Interviewer: Let's start with the target, a class I SAM-dependent RNA methyltransferase from Terriglobia, possibly one domain of it. Its sequence: MVEGLVEEVVGEMAGETALDLYAGVGLFSLPLAKRFGKVTAVESNPSAVHDLQYNAAEHGVEVEAQRMQAEQYLGGLTAAPEVIVADPPRSGLGKNVTKHLARLKAPKLVLVSCDPATLARDLGALTAAGYGLKRMTVVDLFPQTFHVEVVAELGLG

Interviewer: The binder is a nanobody, whose CDR loops do most of the contacting. The starting sequence: QVQLVESGGGLVQAGGSLRLSCAVSGRTFSSLLSGWFRQAPGKEREFVATIFGEGGIILYADSVKGRFTISRDTAKNMVFLQMNSLKIEDTALYYCAVILPVYDASIGRKRSRVYWGQGTQVTVSS

Structure prediction before any mutation:
Amino acid sequence: MVEGLVEEVVGEMAGETALDLYAGVGLFSLPLAKRFGKVTAVESNPSAVHDLQYNAAEHGVEVEAQRMQAEQYLGGLTAAPEVIVADPPRSGLGKNVTKHLARLKAPKLVLVSCDPATLARDLGALTAAGYGLKRMTVVDLFPQTFHVEVVAELGLG
Amino acid sequence: QVQLVESGGGLVQAGGSLRLSCAVSGRTFSSLLSGWFRQAPGKEREFVATIFGEGGIILYADSVKGRFTISRDTAKNMVFLQMNSLKIEDTALYYCAVILPVYDASIGRKRSRVYWGQGTQVTVSS
Repeated sequence: MVEGLVEEVVGEMAGETALDLYAGVGLFSLPLAKRFGKVTAVESNPSAVHDLQYNAAEHGVEVEAQRMQAEQYLGGLTAAPEVIVADPPRSGLGKNVTKHLARLKAPKLVLVSCDPATLARDLGALTAAGYGLKRMTVVDLFPQTFHVEVVAELGLG
Repeated sequence: QVQLVESGGGLVQAGGSLRLSCAVSGRTFSSLLSGWFRQAPGKEREFVATIFGEGGIILYADSVKGRFTISRDTAKNMVFLQMNSLKIEDTALYYCAVILPVYDASIGRKRSRVYWGQGTQVTVSS
């Protein structure tokens, strides 16, 4: 089931630059690194960053780990990557992160959410800023345990 | 026990209109997400239209924008899809889906559960 989520998020995307904004231990960063020339992974938890770097080495892929908060990293970023993947906590992206995403105008955003209400708020902000919803998938990770993820792909225009 | 029943499908000529209905039974309709998805033969199920959250944010697939309208009647526990200017490419089995909050006694808190209908066939002829 987790493999199904990775397939829905990463799919057949390919290119030169990708950003994994809430990278954790690299669930999406590692598959992205096989398809993109440069992957940056942003994660504030030191233990998660350590595990991400260990996992990247074990899989023979290169991921640039950035140990900081998502809003801090985005605030210093002036050039948009080709794709941004974000799997934020239940509280969602929030106003500061969505403001920076709207400023950067990356051509593709892939949002993963376990909380449809916070996803709706974040999608509202991003669509008001000019993004359009291109694809949305509902993934039931653990049937019988009521764990649902929504994957939303957004593009400019 | 939550059940979703779609209706309103059928055969229609290109350029025509259909209205799909989805009746949600088994509890008061207070969904986190309500939506329509479709699957044509040999293709993956794809998003058509959804209504999110308390604010009623509505999103459409690019292929149906301006032609389809999703709505809901909370008092009647119903979700609708008005389909206008139908094209041959709209031919598919149309599914209603809702995500509802469900209390999980094993962990003492709410979780989300997705429910799907069985689908209603829409066939658009030239």

Interviewer: Where does it sit, and how firm is any of this?

Designer: Both chains are numbered sequentially as shown. The modelled site on the target is a greasy patch with charged edges. P116, A117, A120 and L123 come from helices, while L133, M136, V138 and V148 come from strands. K134 and R121 add positive charge, and F146 sits on a loop. On the binder, F47, F52 and L59 cover the greasy middle, D62 forms a salt bridge with K134, and the long CDR3 reaches V138 and F146. All of this, the poses and the verdicts on binding alike, comes from predicted structures; nobody has measured it.

Interviewer: The first mutant is L32Y, in CDR1. L32 rests against the target's P116. I'm tempted to drop it from the panel. Would that mean missing a better binder?

Designer: No, drop it; predicted binding declines, and the parent sequence stays as it is. The model finds no reliable position for Y32, so the contact with P116 can't be counted on. Perhaps a bulkier ring with a polar hydroxyl suits that greasy spot less well than leucine.

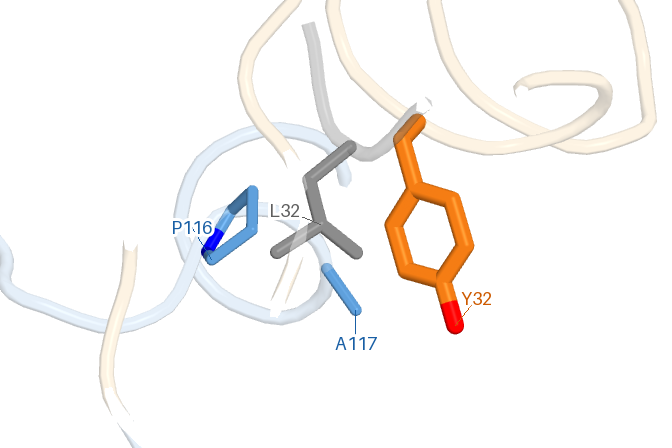
Close-up of L32Y, with the old side chain in gray, the new one in orange and the target's P116 and A117 in blue. In every panel, a dashed line is a polar contact in that particular model; some don't hold up in repeat predictions, and the text doesn't count them.

Interviewer: Next is I99L, in CDR3. I99 touches the target's P116 and V138. Does the change improve complementarity at the interface?

Designer: No, predicted binding worsens, and by a lot. The parent sequence keeps I99. L99 has no dependable placement in the model. The two side chains are equally greasy and equal in size, so the likely issue is shape: isoleucine branches closer to the backbone.

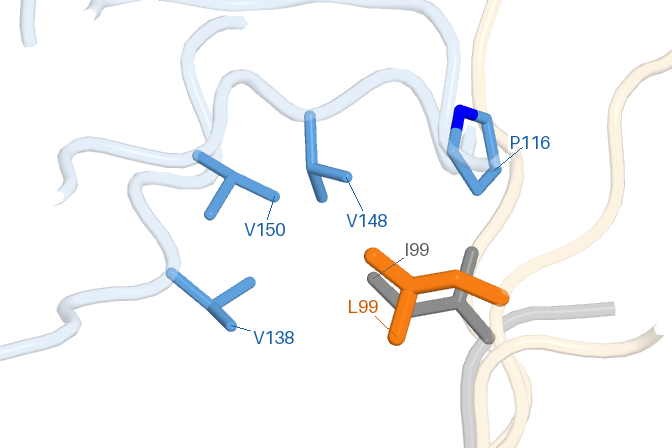
Close-up of I99L, with the target's P116, V138, V148 and V150 drawn.

Interviewer: Now G53S, in CDR2. G53 only grazes the target's A120. Assess whether this change damages binding to the target.

Designer: It doesn't; binding is predicted to improve greatly, and S53 joins the parent sequence. The serine itself makes no lasting contact. The gain shows up next door, where the binder's E54 now meets the target's A117, A120 and R121. Serine is less flexible than glycine, so it may help hold the loop where E54 can face the positive R121.

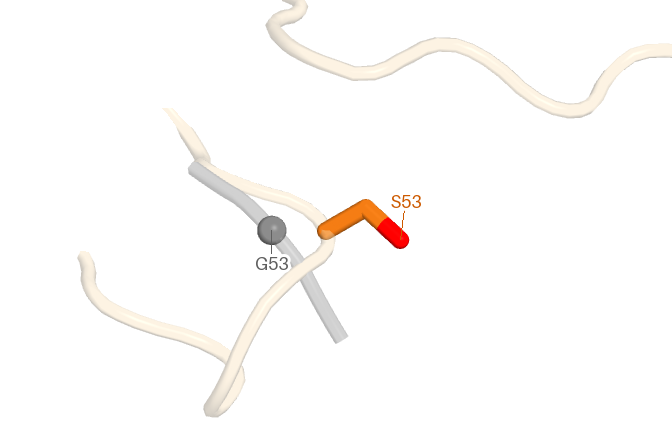
Close-up of G53S, with no target residue near enough to be drawn.

Interviewer: F52Y is also in CDR2. In the current parent sequence, F52 is buried among the target's P116, L119, A120, L123 and M136. I'm tempted to drop this mutant. Would we miss a better binder?

Designer: No, leave it out; the model expects far weaker binding, so F52 stays. Y52 can't be placed with confidence. The change adds just one hydroxyl, and the probable cost is putting a polar group among greasy neighbors.

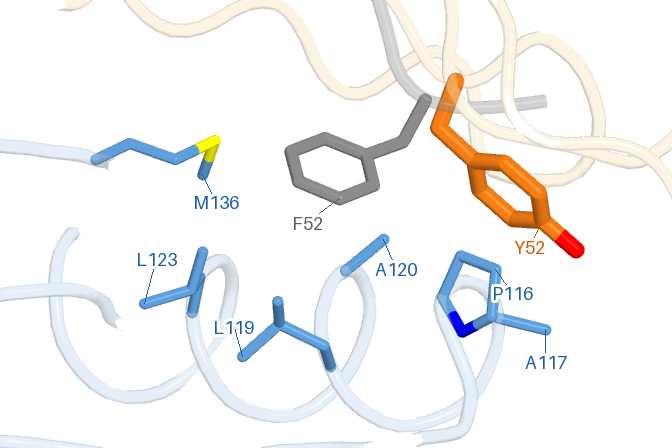
Close-up of F52Y, with the target's P116, A117, L119, A120, L123 and M136 drawn.

Interviewer: T50Y sits at the base of CDR2, where T50 makes only slight contact with the target's M136. Does a tyrosine there improve complementarity?

Designer: No, predicted binding is much worse, and T50 is retained. Y50 has no trustworthy pose. My inference is size: a large ring probably has no room at a position that threonine fills modestly.

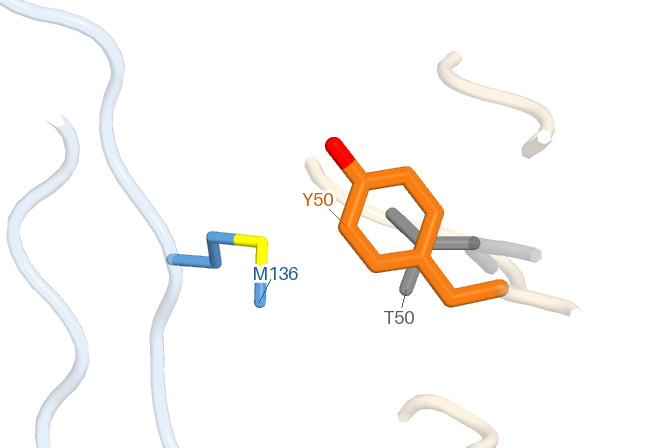
Close-up of T50Y, with the target's M136 drawn.

Interviewer: I58P is in CDR2 as well. I58 has no lasting contact with the target. Assess whether the change damages binding.

Designer: It does; predicted binding suffers badly, and the parent sequence keeps I58. P58 doesn't touch the target either, but E54 loses its contacts with A117, A120 and R121. Proline restricts the backbone, so it may be pulling the loop out of the shape that presents E54.

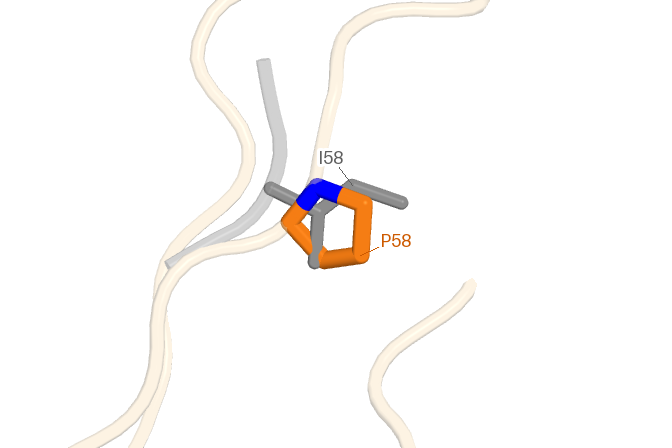
Close-up of I58P, with no target residue near enough to be drawn.

Interviewer: On to V114L, late in CDR3. V114 lies against the target's V138, D140 and V148. I'm tempted to drop this one too. Is that a mistake?

Designer: No, dropping it is sound; binding is predicted to be weaker, and V114 stays. L114 still reaches V138 and V148 but loses D140. The longer side chain probably fits this spot less snugly.

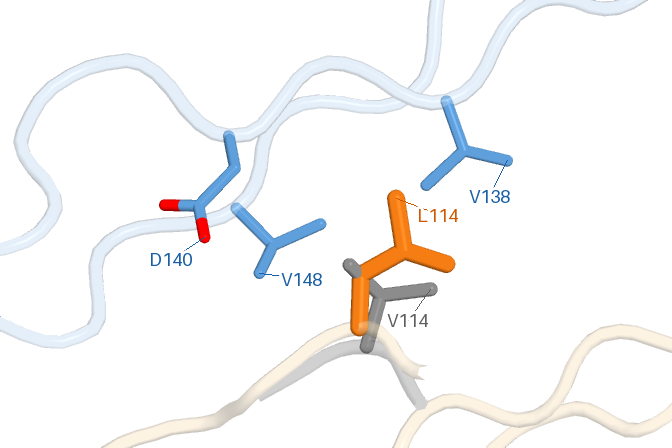
Close-up of V114L, with the target's V138, D140 and V148 drawn.

Interviewer: S112W is two residues earlier in CDR3. There, the backbone of S112 hydrogen-bonds with the backbone of the target's F146. Does tryptophan improve the fit?

Designer: No, the fit gets much worse by prediction, and S112 remains. W112 leans on P116 instead, and the backbone bond is gone. The binder's L32 picks up A117, but F52 loses L119, E54 loses A117 and A120, and the binder's R109 ends up near the target's R90, positive beside positive. The likely cause is bulk, with so large a side chain shifting the parts around it.

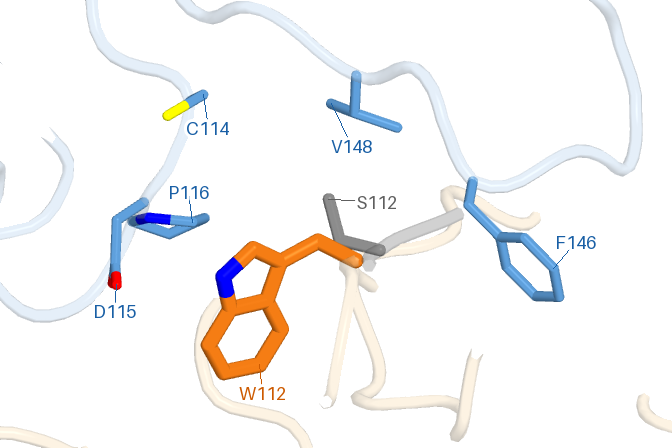
Close-up of S112W, with the target's C114, D115, P116, F146 and V148 drawn.

Interviewer: K110P is also in CDR3. K110 comes only marginally close to the target's R90. Assess whether losing the lysine damages binding.

Designer: It doesn't; predicted binding improves, and P110 is carried forward. The contacts hardly explain it, since P110 also just skims R90. One plausible contribution is the removal of a positive charge near another positive charge.

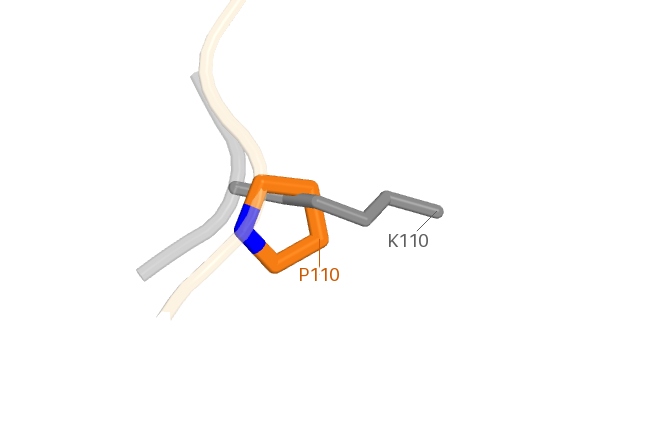
Close-up of K110P, with no target residue near enough to be drawn.

Interviewer: R113L, again in CDR3. R113 lies against the target's F146. I'm tempted to drop it. Would that cost us a better binder?

Designer: No, it can go; the model predicts a large loss, and R113 stays. L113 still touches F146, yet S112 loses its backbone hydrogen bond there and F52 loses P116. Leucine lacks arginine's positive charge, which can interact favorably with an aromatic ring, and that may be part of the loss.

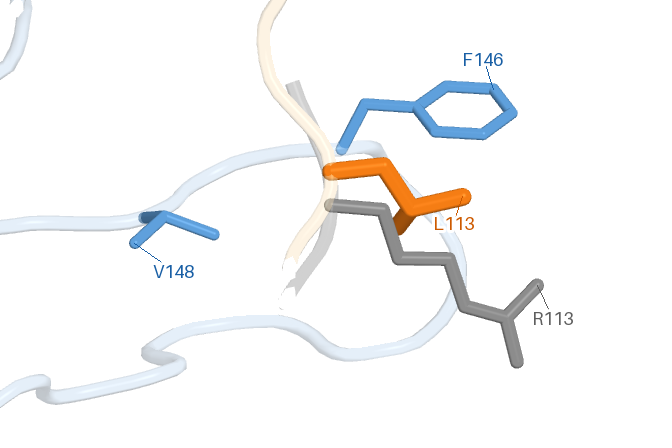
Close-up of R113L, with the target's F146 and V148 drawn.

Interviewer: V114M goes back to the valine that touches V138, D140 and V148. Does methionine improve complementarity?

Designer: No, predicted binding worsens, and V114 is kept. M114 holds on to V138 alone. As with leucine, a longer side chain seems to suit this place less well than compact valine.

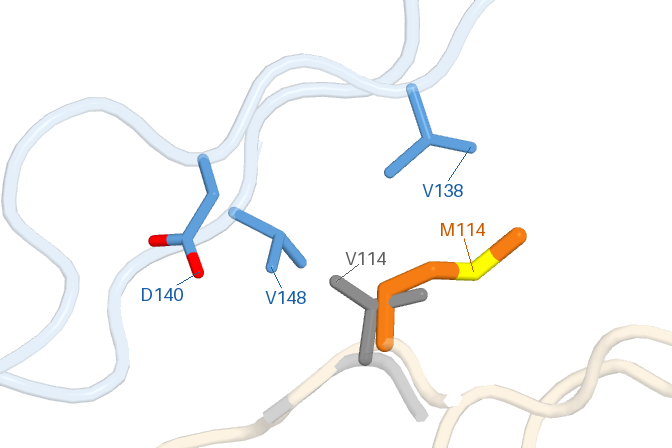
Close-up of V114M, with the target's V138, D140 and V148 drawn.

Interviewer: T50G returns to position 50, where T50 now rests more firmly on the target's M136. Assess whether shrinking it damages binding.

Designer: It does; the predicted drop is large, and T50 stays. G50 has no lasting contact. I57 gains R121 and D62 gains G132, but F52 loses L119 and L123, and E54 loses A120. Glycine offers no side chain to meet M136 and adds flexibility, which may loosen the loop.

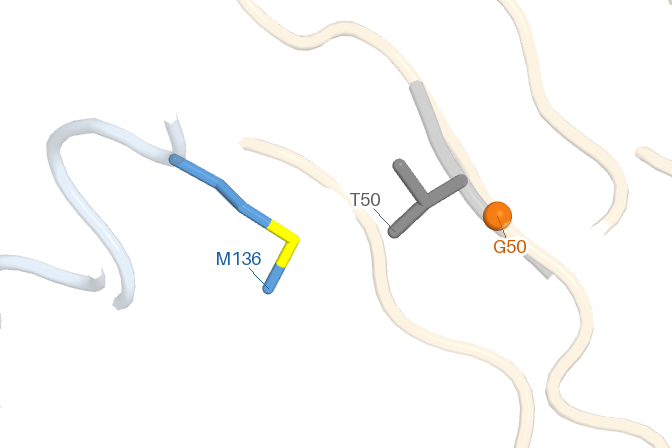
Close-up of T50G, with the target's M136 drawn.

Interviewer: I57L, in CDR2. I57 touches the target's A120. I'm tempted to drop such a small change. Would that mean missing a better binder?

Designer: Yes, keep it; it is predicted to bind better, and L57 enters the parent sequence. L57 holds A120 and adds L123 and G124. Leucine's different branching probably lets it reach more of this greasy surface.

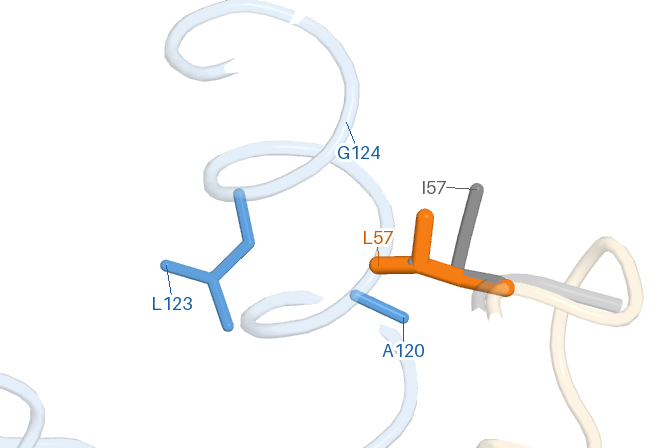
Close-up of I57L, with the target's A120, L123 and G124 drawn.

Interviewer: E54F, in CDR2. E54 touches A117, A120 and R121 on the target, and forms a salt bridge with R121. Does phenylalanine improve complementarity?

Designer: No, predicted binding is worse, so E54 stays. F54 keeps only A117. An uncharged ring can't replace the charge pairing with R121, which is the likeliest reason.

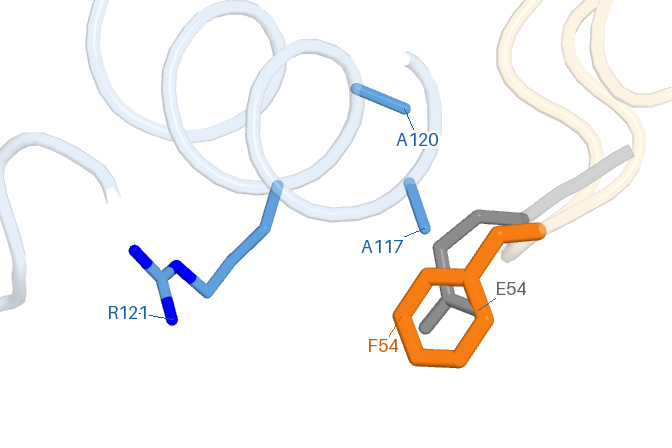
Close-up of E54F, with the target's A117, A120 and R121 drawn.

Interviewer: L33R, in CDR1. L33 has only a faint contact with the target's M136. Assess whether an arginine here damages binding.

Designer: It does; predicted binding falls sharply, and L33 is retained. The model gives R33 no settled position. A long, charged side chain is probably a poor match for mostly greasy surroundings.

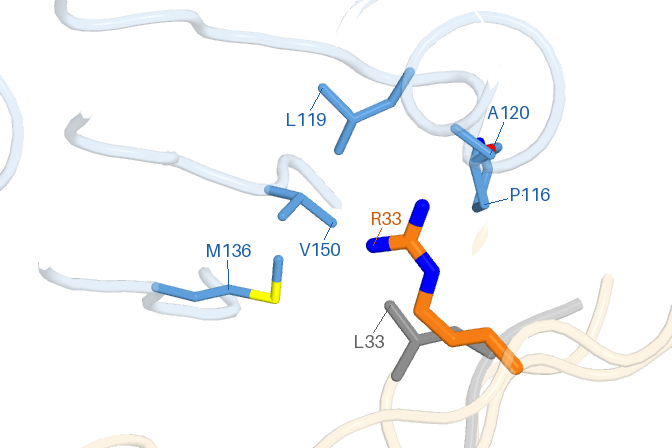
Close-up of L33R, with the variant laid onto the earlier design's pose and the target's P116, L119, A120, M136 and V150 drawn.

Interviewer: E54L takes the same glutamate, with its salt bridge to R121, and makes it leucine. I'm tempted to drop it. Am I missing a better binder?

Designer: No, drop it; the prediction is weaker binding, and E54 stays. L54 keeps A117 alone. The binder's R111 gains a hydrogen bond and contact with H147, but F52 loses P116 and R109 sits near R90, like charge beside like. As with phenylalanine, the missing negative charge is the simplest explanation.

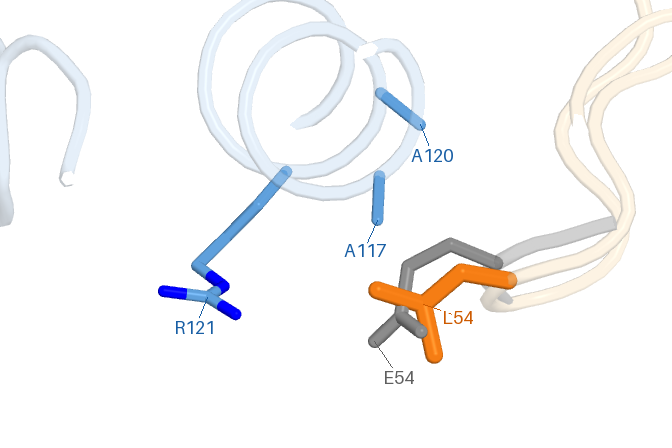
Close-up of E54L, with the target's A117, A120 and R121 drawn.

Interviewer: So which sequence comes out best?

Designer: The parent sequence carrying G53S, K110P and I57L, which is predicted to bind far better than the starting one: QVQLVESGGGLVQAGGSLRLSCAVSGRTFSSLLSGWFRQAPGKEREFVATIFSEGGLILYADSVKGRFTISRDTAKNMVFLQMNSLKIEDTALYYCAVILPVYDASIGRPRSRVYWGQGTQVTVSS

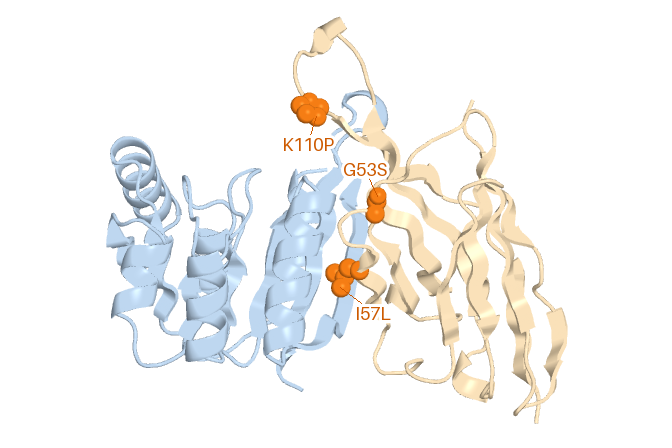
The whole final complex, with the target in pale blue, the binder in pale orange and the side chains that differ from the start as orange spheres.

Interviewer: What does this target want from a binder?

Designer: The predictions favor a greasy center with well-placed charges around it. F52 is the hub, and even an added hydroxyl is heavily penalized. L32 and I99 serve the P116 side, and neither replacement tried there helps. Position 57 favors leucine over isoleucine, and 114 favors compact valine over leucine or methionine.

Around that center, E54 should stay negative to pair with R121, since both greasy substitutes do worse. R113 favors arginine beside F146, though leucine is the only alternative tried. D62 pairs with K134, but no change tests it, nor F47 or L59.

Several positions seem to matter through the loops they support. Serine at 53 is favored over glycine, threonine at 50 over both something larger and nothing at all, and proline at 110 over lysine, for reasons the contacts leave open. The things to avoid are proline at 58, tryptophan at 112, where the backbone bonds to F146, and a positive charge at 33.